Nanobody recognition of a cyanobacterial DUF433 protein

A surface that mixes charged and greasy side chains poses a double problem: a binder must cover the hydrocarbon while replacing the water it strips from polar groups. The DUF433 domain-containing protein from Cyanophyceae offered such a site, built from helices and an adjoining loop, and the binder was a 125-residue nanobody. Nothing was measured in a laboratory; every structure was modelled and every effect judged by computation.

Target sequence: MFAETSSRYVTRNPEILGGEPIITGTRTSIRAIVGLWRLGIMPEKIPNHLPHLTLAQVFDALSFYLDHQAEINDYIERNQIPNELVHPAVKAALGTV

Starting nanobody: QVQLVESGGGVVQTGDSLMLSCTVSGHSFSILLMGWFRQTPRKQREFVAAISGSGSKTIYGNSVKGRFTVSRDNAKNMVYLRMNSLKPEDTAVYFCAVGAFDADDPTDPSEYLYWGQGTQVTVSS

Computed backbone of the complex, before any changes:
């Protein structure tokens, strides 16, 4: 009988980013790691931008993404323009710059 | 790695319309936050508009809301800024830019990683 394996470094915690996939023990989301990679940063260089992460964590995050692309892409989309900036309640803050 | 080229700028009269285009090289365009900014010589770079990767969300600077429309064509790797009812105060160099994936404020130019070289728009009275 083979033991089922799972992602070693990716977890979901409802208290962190609303349950979005993160690196275990951090507040770093899978979408943040994916974003660097998709902007052209080589995986080996991602710890230069996120120095609390190991390369093993980076590769595990990218592997998770490749198996969960629709979910992570949805998180990317939802977080690009926060809903509060779309609603009128924050327009005074936007107008000061 | 990502390269952006704006086009469509020019000299127009008050009340005219103009459409700017931004061609974005590379893959993954459809998941990139895209922004438009403008700058005059005496002012800080001003936020104009931003659009999410799918195009489902847009946001506008207060000075252009209701007059400008940002859109994108993900099949062509292009972002557009349609500018209606142009005024002399819209005269500026217009830049398109690609936002960071963990940006908290899409109106903040420091949250954008790659920038085009800009296209000049001049609105005469």
């Amino acid at each position: 009988m083979f033991a089922e394996t799972s992602s070693r470094y990716v977890t979901r915690n409802p208290e962190i980013l609303g349950g979005e996939p993160i690196i275990t023990g951090t507040r770093t989301s899978i979408r943040a790691i994916v974003g660097l990679w998709r902007l052209g940063i080589m995986p080996e260089k991602i710890p230069n931008h996120l120095p609390h992460l190991t390369l093993a964590q980076v590769f595990d995050a990218l592997s998770f993404y490749l198996d969960h692309q629709a979910e992570i892409n949805d998180y990317i989309e939802r977080n690009q323009i926060p809903n509060e900036l779309v609603h009128p309640a924050v327009k005074a803050a936007l107008g000061t710059v | 790695q990502v390269q952006l080229v704006e086009s469509g700028g020019g000299v127009v009269q008050t009340g005219d319309s103009l459409m700017l285009s931004c061609t974005v090289s590379g893959h993954s365009f459809s998941i990139l936050l895209m922004g438009w900014f403008r700058q005059t010589p005496r002012k800080q770079r001003e936020f104009v508009a931003a659009i999410s990767g799918s195009g489902s969300k847009t946001i506008y600077g207060n000075s252009v809301k209701g007059r400008f429309t940002v859109s994108r064509d993900n099949a062509k790797n292009m972002v557009y800024l349609r500018m209606n009812s142009l005024k002399p105060e819209d005269t500026a160099v217009y830049f398109c830019a690609v936002g960071a994936f963990d940006a908290d404020d899409p109106t903040d130019p420091s949250e954008y990683l790659y920038w085009g070289q800009g296209t000049q728009v001049t609105v005469s009275s």

Residues are numbered sequentially along each chain, without an antibody numbering scheme. At the start, the binder's CDR1 lay against the target's Arg38, Leu39, Ile76, Gln80 and Ile81, while CDR2 hydrogen-bonded to Glu77 and CDR3 reached Leu39 and the loop around Pro82. In each round, a script changed the binder's parent sequence, meaning the best design up to then.

1. The first round combined S28K, G53A, I59L and D104M. Ser28 in CDR1 had rested against the target's Arg38. In CDR2, the Gly53 backbone had bonded to Glu77 and Gln80, and Ile59 had covered Ile81 and Leu85, while Asp104 in CDR3 only grazed Pro82 and Leu85. The variant ranked lower and could not be placed reliably on the target. A lysine beside an arginine may have been repelled, although any of the changes could have contributed.

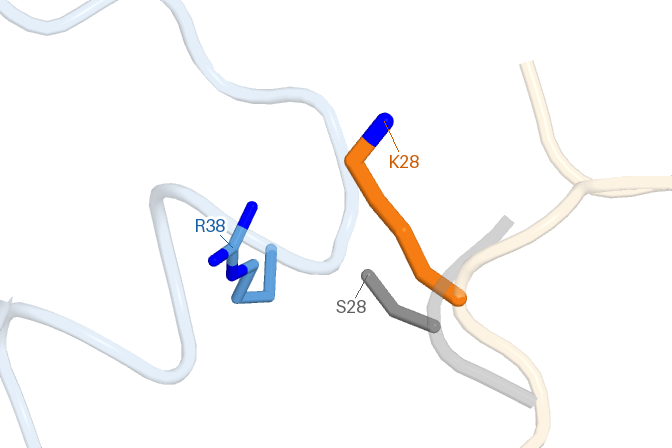
S28K near the target's Arg38, overlaid on the parent's pose, with the old side chain gray, the new one orange and target residues blue. The close-ups each come from a single predicted structure, whose polar contacts are dashed; the text counts only contacts that most of the models share.

2. Next came L32I, I51Y, S54Y and D102S. Leu32 had touched the target's Leu39, and Ser54 had bonded to Glu77 through backbone and side chain; Ile51 and Asp102 merely brushed Ile81 and Arg31, respectively. Predicted affinity was lower, and the binding geometry was uncertain. Two new aromatic rings may have been hard to accommodate in CDR2.

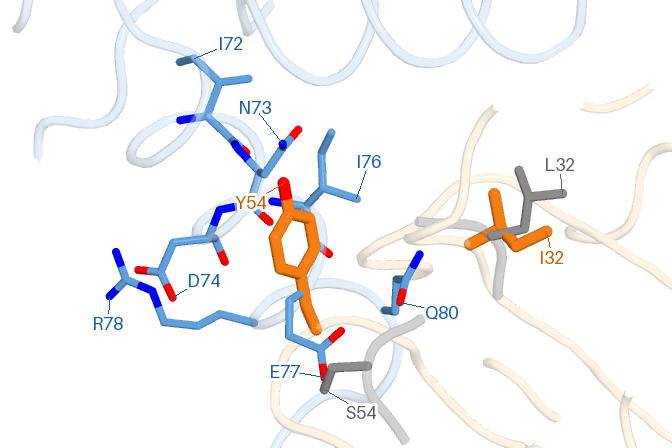
S54Y and L32I overlaid on the parent's pose, with target residues including Asn73, Asp74, Glu77 and Gln80.

3. P106A and Y114F both fell in CDR3, where Pro106 had nestled against the target's Ile81, Pro82 and Leu85, and Tyr114 against Leu39. The predicted effect was negative, with no dependable model of the complex. Alanine offered the target loop less hydrocarbon and phenylalanine lacked the tyrosine hydroxyl, so either loss might have mattered.

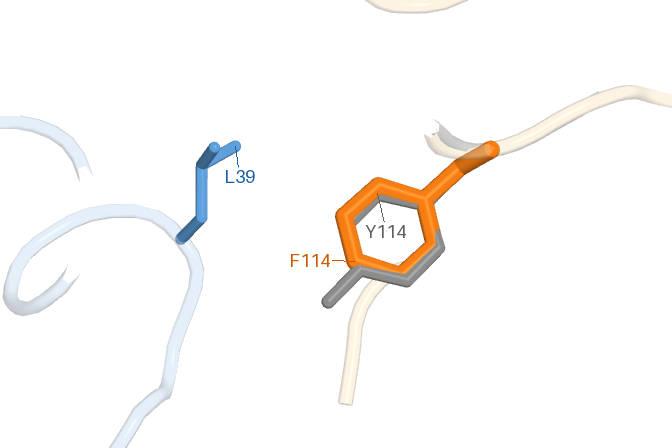
Y114F beside the target's Leu39, superimposed on the parent's pose.

4. I31V was paired with Y114W. Ile31 in CDR1 had lain against the target's Arg38 and Ile76, its backbone bonded to Gln80, and Tyr114 had met Leu39. This pair was predicted to bind more weakly, and its placement was unresolved. Both swaps kept the general chemistry but altered size, suggesting that shape mattered at one or both positions.

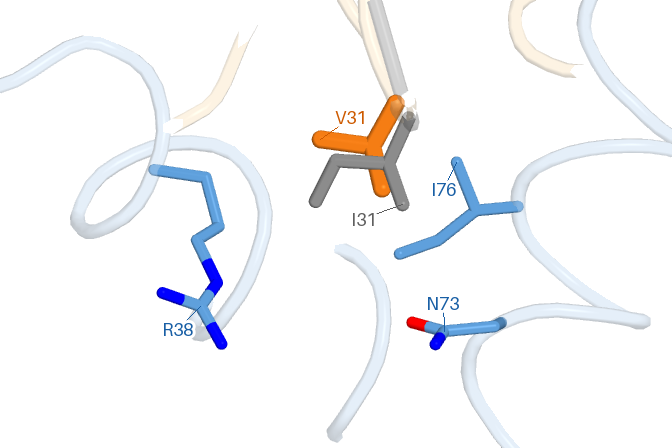
I31V with the target's Arg38, Asn73 and Ile76.

5. S54R was made alone, replacing the CDR2 serine that had hydrogen-bonded to the target's Glu77. Predicted affinity was higher, and the variant became the parent sequence. Arg54 kept the backbone bond, laid its side chain along Glu77 and formed a salt bridge with Asp74. The binder's Ser56 also gained a backbone bond to Glu77, and Ile31 reached Asn73. A long, positive side chain probably suited this acidic face of the helix.

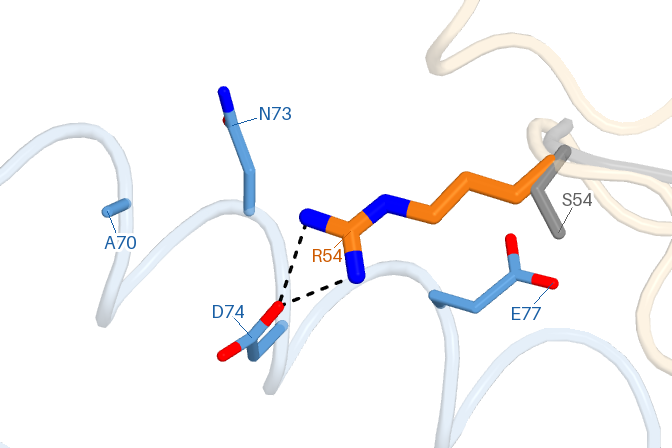
S54R with the target's Ala70, Asn73, Asp74 and Glu77.

6. L33W, S52N, V98I and Y114V were introduced together. Leu33 had contacted the target's Gln80 and Ile81, and Ser52 had bonded to Glu77. Val98 had skimmed Leu39, while Tyr114 both touched that residue and bonded to its backbone. The design ranked far lower and yielded no trustworthy pose. Crowding at 33 or 52 was plausible, as was the loss of the tyrosine's hydrogen bond.

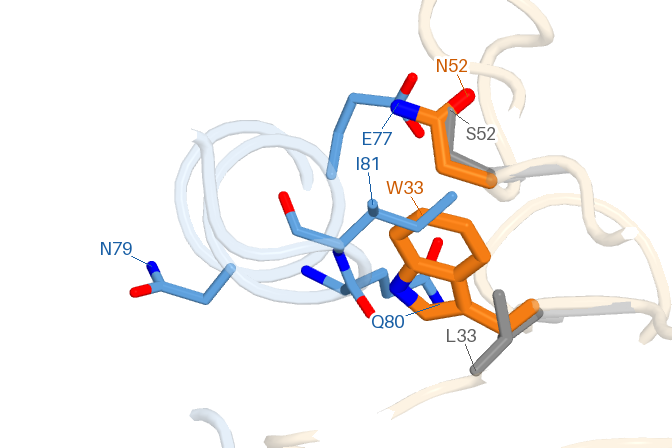
L33W and S52N overlaid on the parent's pose, near the target's Glu77, Asn79, Gln80 and Ile81.

7. This round brought I31N, L32F, S56Y and P106F. Ile31 had sat among the target's Arg38, Asn73 and Ile76, and Leu32 had only glanced off Leu39 and Gln80. Ser56 had bonded to Glu77, and Pro106 had covered Ile81, Pro82 and Leu85. The set was predicted to be severely damaging, and docking became uncertain. It made a nonpolar contact polar and added bulky rings in every CDR, leaving no single cause identifiable.

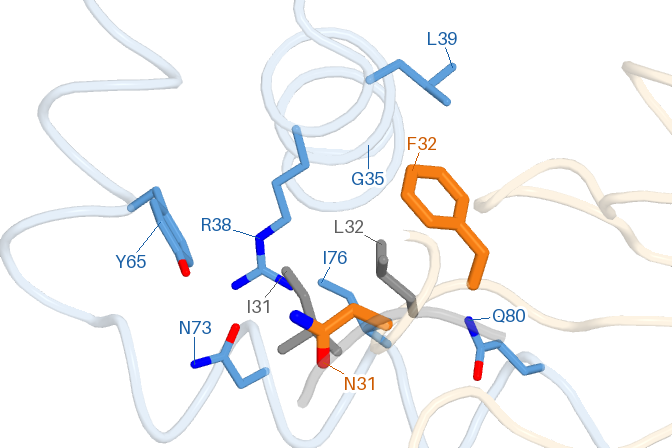
I31N and L32F with target residues including Arg38, Leu39, Asn73 and Ile76.

8. I31V returned alongside S56R, D102F and P106D. Ile31 had contacted the target's Arg38, Asn73 and Ile76, Ser56 had held Glu77, Asp102 had no lasting partner, and Pro106 had faced Ile81, Pro82 and Leu85. Predicted affinity was much lower, without a credible binding mode. Placing a carboxylate against the loop's hydrocarbon was one likely cost, because a charge loses hydration there and gains little in return.

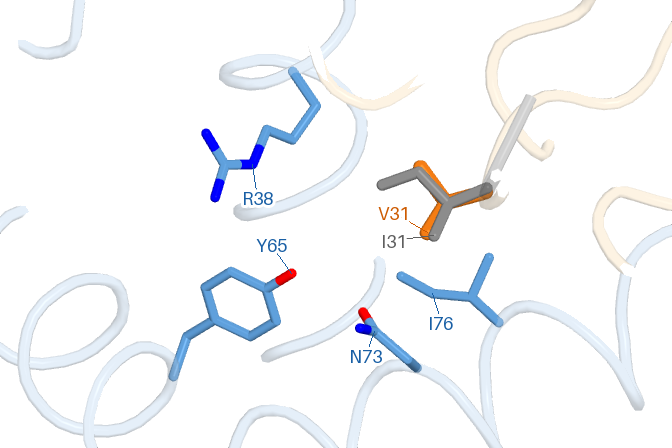
I31V superimposed on the parent's pose, among the target's Arg38, Tyr65, Asn73 and Ile76.

9. I31F and L33M altered two nonpolar CDR1 residues. Ile31 had lain against the target's Arg38, Asn73 and Ile76, and Leu33 against Gln80 and Ile81. The variant ranked lower, and its orientation on the target remained doubtful. With no reliable contacts to inspect, the reason was unclear.

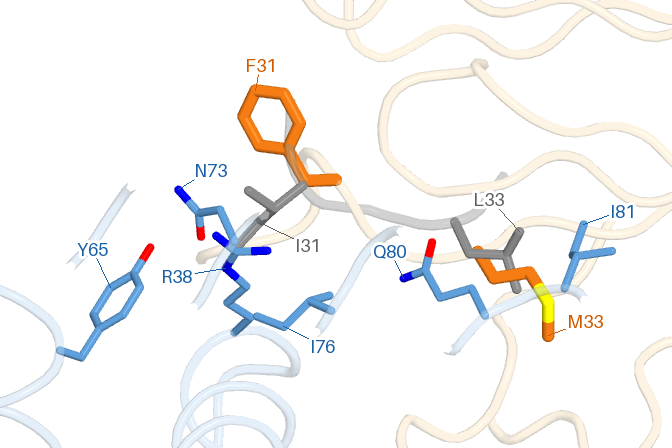
I31F and L33M with the target's Arg38, Asn73, Ile76, Gln80 and Ile81.

10. I31F and L33M were then joined by S28N and P106I. Besides the CDR1 contacts just described, these involved Ser28 against the target's Arg38 and Pro106 against Ile81, Pro82 and Leu85. This combination was predicted to bind far more tightly, and all four changes entered the parent sequence. Asn28 hydrogen-bonded to both the backbone and side chain of Arg38. Phe31 lay against Arg38 and Asn73, Met33 kept the leucine's partners, and Ile106 covered Pro82 and Leu85. The binder's Phe47 and Ile59 gained contact with Leu85 and Pro82, respectively, and the Gly55 backbone bonded to Glu77, although Lys57 lost its bond to Asn83 and Tyr114 left Leu39. The contrast with round 9 implicated S28N, P106I or both, perhaps through better anchoring at the edges of the site.

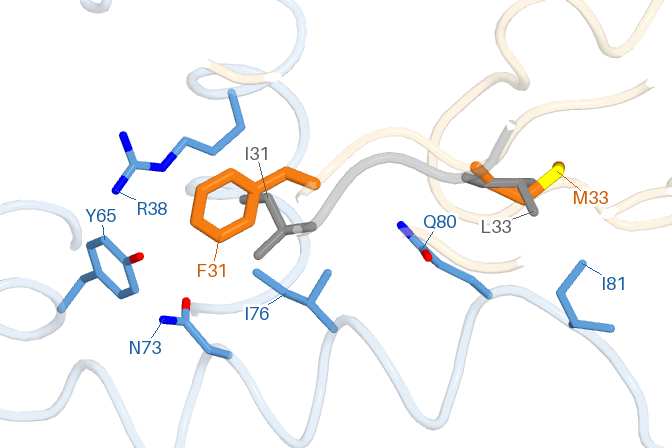
I31F and L33M among the target's Arg38, Tyr65, Asn73, Ile76, Gln80 and Ile81.

11. N28T, F31I, R54S and I106V were applied at once. Asn28 had bonded to the target's Arg38, Phe31 had touched Arg38 and Asn73, Arg54 had run along Glu77, and Ile106 had covered Pro82 and Leu85. The predicted effect was strongly negative. Thr28 touched Arg38 without bonding, and Val106 met only Ile81, although Ile31 regained Ile76 and Ser54 bonded to Glu77. The binder's Phe47 lost Leu85, and Gly55 and Ser56 lost their backbone bonds to Glu77. The grip seemed to loosen in several places together.

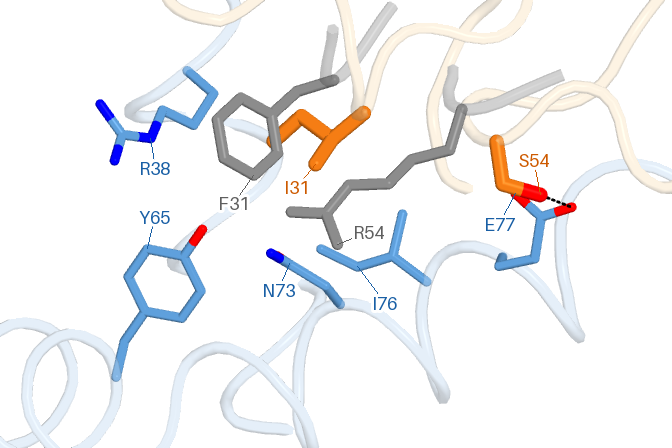
F31I and R54S with the target's Arg38, Asn73, Ile76 and Glu77.

12. L32Y and M34I followed in CDR1, where Leu32 had leaned on the target's Leu39 and Met34 had made no persistent contact. The pair was predicted to be advantageous and was carried forward. Tyr32 kept the Leu39 contact and added a hydrogen bond to the Arg38 backbone, while the binder's Tyr114 recovered its bond to the Leu39 backbone. Tyrosine plausibly served both needs of this spot, with a ring for the leucine and a hydroxyl for the main chain. Ile34 stayed clear of the target, but an indirect contribution could not be excluded.

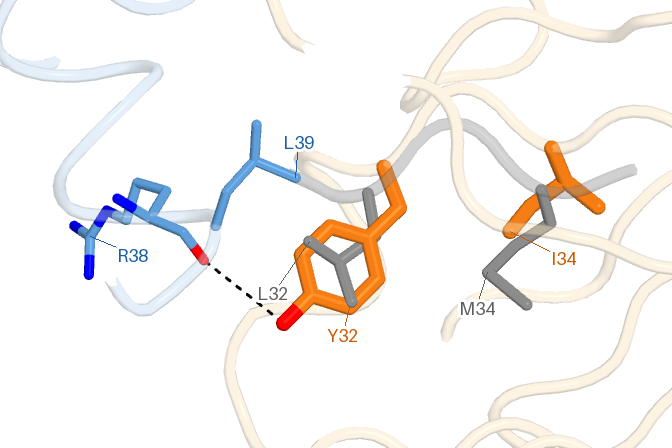
L32Y and M34I with the target's Arg38 and Leu39.

13. R54S was tested by itself. In this parent sequence, Arg54 had lain along the target's Asn73 and Glu77 and bonded to Glu77 through its backbone. The variant ranked far lower and no longer had a well-defined pose. This agreed with round 5. Since the Asp74 salt bridge was absent from this parent's model, the arginine's value probably lay in its reach along the helix and its general attraction to an acidic patch.

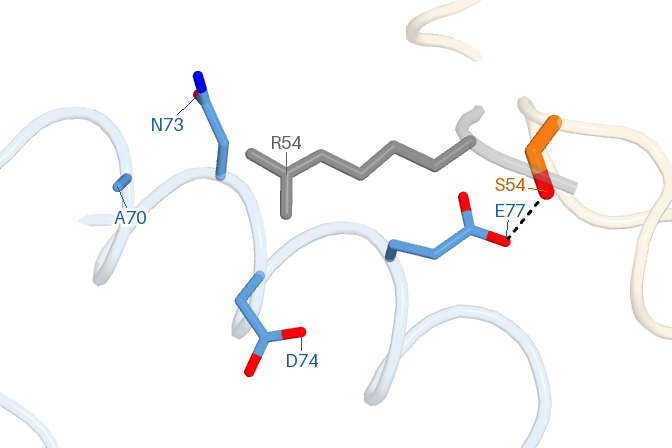
R54S near the target's Ala70, Asn73, Asp74 and Glu77.

14. S56F accompanied the CDR3 changes A100P, L113G and Y114H. Ser56 had bonded to the target's Glu77 through backbone and side chain. Ala100 had grazed Leu39, Leu113 had rested on it, and Tyr114 had bonded to its backbone. Weaker binding was predicted. Phe56 still touched Glu77 and kept the backbone bond but had no hydroxyl to offer, and none of the new CDR3 residues held contact with the target. The binder's Gly55 lost its Glu77 bond, and Phe101 traded Arg31 and Ala32 for Leu39. Losses around both Glu77 and Leu39 probably contributed.

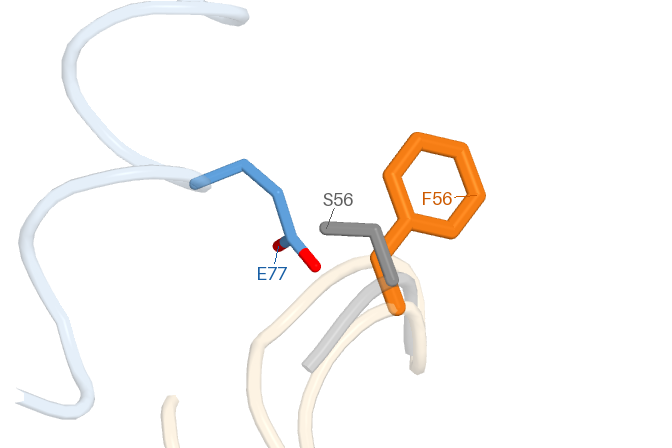
S56F beside the target's Glu77.

15. G99F placed a ring at a CDR3 position where glycine had only skimmed the target's Leu39. Predicted affinity was lower. Phe99 came hardly any closer to Leu39. The binder's Ser52 gained contact with Gln80, but Lys57 lost its bond to the Ile81 backbone, and both Phe101 and the Asp102 salt bridge disengaged from the target's Arg31. The added bulk apparently disturbed the loop without making a useful contact of its own.

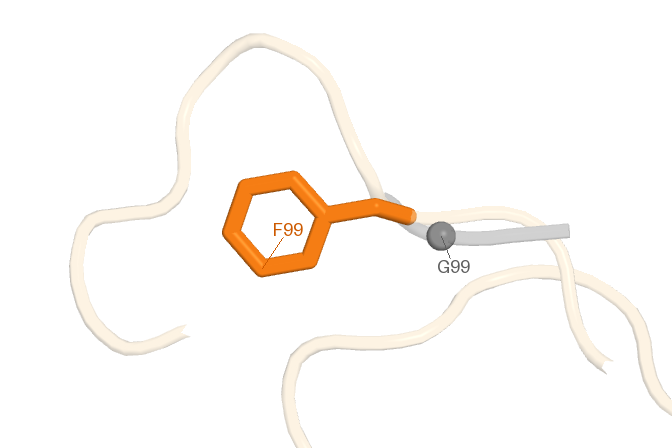
G99F, with no target residue near enough to be drawn.

16. S52R exchanged a CDR2 serine that had hydrogen-bonded to the target's Glu77. The change was predicted to be highly damaging, and the complex could not be modelled with confidence. Although arginine complemented the glutamate's charge, this position probably had room only for a small hydrogen-bond donor.

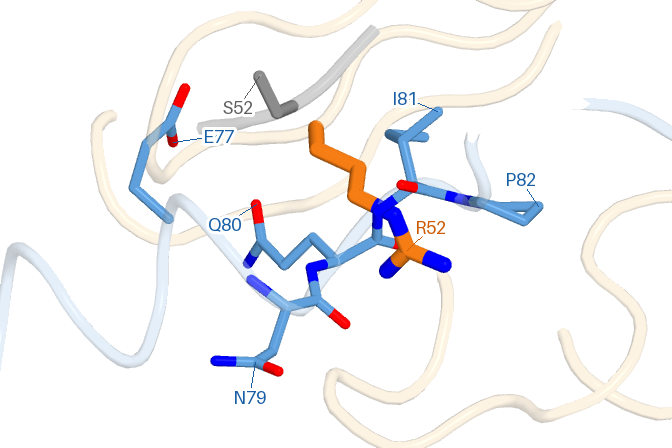
S52R overlaid on the parent's pose, near the target's Glu77, Gln80, Ile81 and Pro82.

17. K57R replaced a CDR2 lysine that had bonded to the backbone of the target's Arg78 and Ile81 and rested against Ile81. It was predicted to be tolerated, ranking about level, and the parent sequence kept its lysine. Arg57 preserved those interactions and added contact with Arg78, while the binder's Asp105 lost a salt bridge to Lys91. Either long cation seemed able to serve the backbone carbonyls.

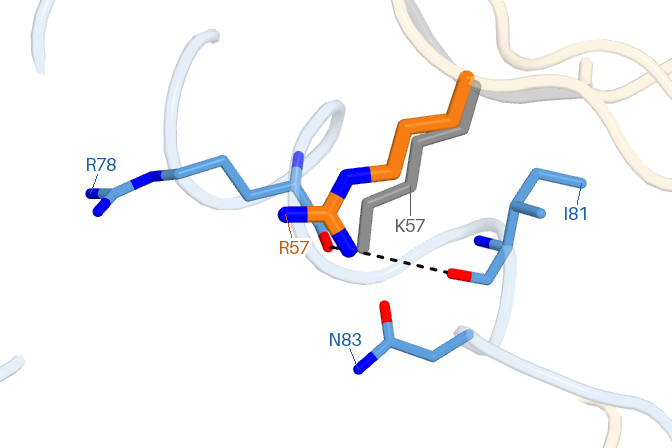
K57R with the target's Arg78, Ile81 and Asn83.

18. F31S was combined with S52L. Phe31 had lain against the target's Arg38 and Asn73 with its backbone bonded to Gln80, and Ser52 had bonded to Glu77. The design ranked much lower, with no convincing placement. One change removed a broad nonpolar surface and the other put hydrocarbon beside a carboxylate; either could have been responsible.

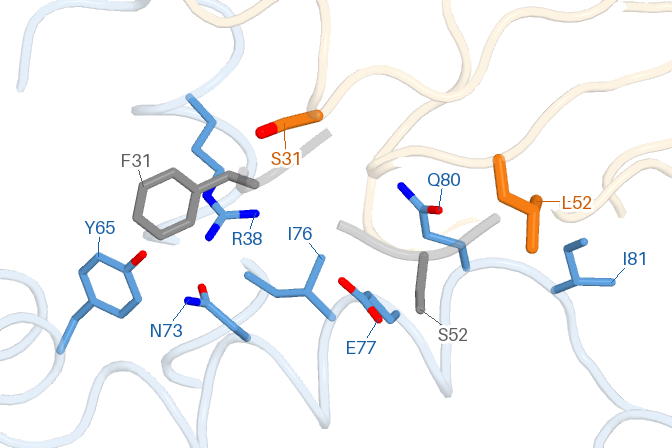
F31S and S52L with target residues including Arg38, Asn73, Glu77 and Gln80.

19. M33Q and G53N were made together. Met33 had contacted the target's Gln80 and Ile81, and the Gly53 backbone had bonded to Glu77 and Gln80. Much weaker binding was predicted, and the pose shifted. Both new residues touched Gln80, and Asn53 kept the backbone bond to it, but Gln33 lost Ile81. The binder's Ser52 and the backbones at 53 and 54 let go of Glu77, and Phe47 left Leu85. A new salt bridge from Arg54 to Glu77, with contacts from Phe101 to Leu39 and Ile106 to Ile81, did not compensate. A side chain at 53 may have pried the loop away, or glutamine may have matched Ile81 poorly.

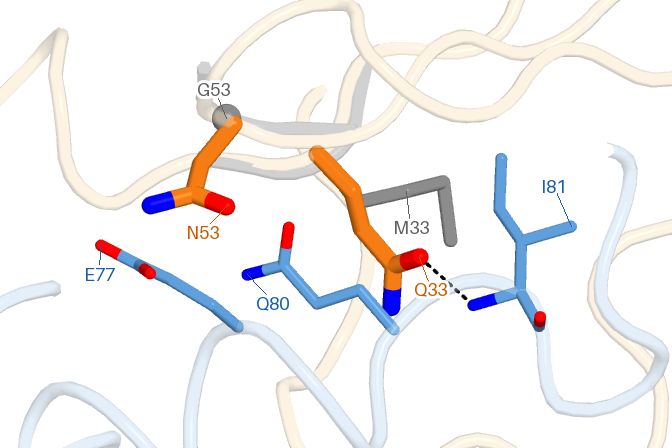
G53N and M33Q near the target's Glu77, Gln80 and Ile81, with the parent laid onto the new pose.

The best design overall came from round 12 and carried S28N, I31F, L32Y, L33M, M34I, S54R and P106I. It ranked far higher than the starting nanobody, although its modelled interface was only moderately certain.

Final nanobody: QVQLVESGGGVVQTGDSLMLSCTVSGHNFSFYMIGWFRQTPRKQREFVAAISGRGSKTIYGNSVKGRFTVSRDNAKNMVYLRMNSLKPEDTAVYFCAVGAFDADDITDPSEYLYWGQGTQVTVSS

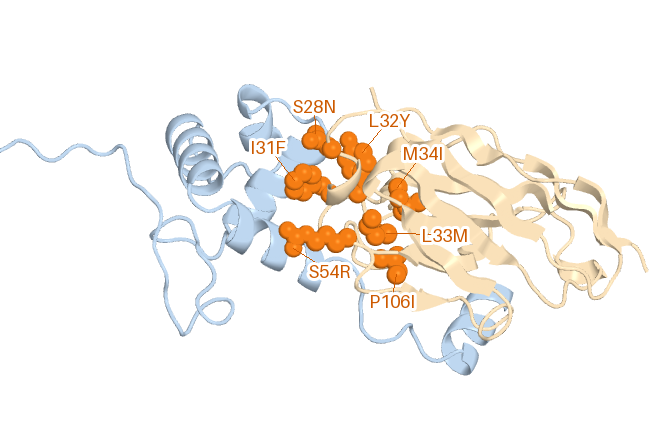
The final complex, with the target pale blue, the binder pale orange and side chains that differ from the start shown as orange spheres.

The predictions favored a close-fitting CDR2 wrapped around the target's Glu77, with serines at 52 and 56, glycines at 53 and 55, and backbone hydrogen bonds along the turn. Arginine at 54, lying along the acidic helix, was the best-supported single gain, and either lysine or arginine suited position 57. Around the target's Arg38 and Leu39, the favored binder offered hydrogen-bonding side chains in Asn28, Tyr32 and Tyr114, and nonpolar cover in Phe31 and Leu113. The target's Ile81, Pro82 and Leu85 were best matched by hydrophobic residues, namely Met33, Phe47, Ile59 and Ile106, though support for most of these choices came from grouped changes or modelled contacts alone. At the rim, the binder's Asp102 and Asp105 paired with the target's Arg31 and Lys91.

The predictions disfavored serine at 54, arginine at 52 and a ring in place of Gly99. Less directly, they argued against enlarging Ser52, Gly53 or Ser56 in general, replacing Tyr114, or putting polar residues at 31, 33 or 106. Opposite charge alone was not enough: the favored side chains also fitted the space available and left the backbone bonds to the target's Glu77 intact.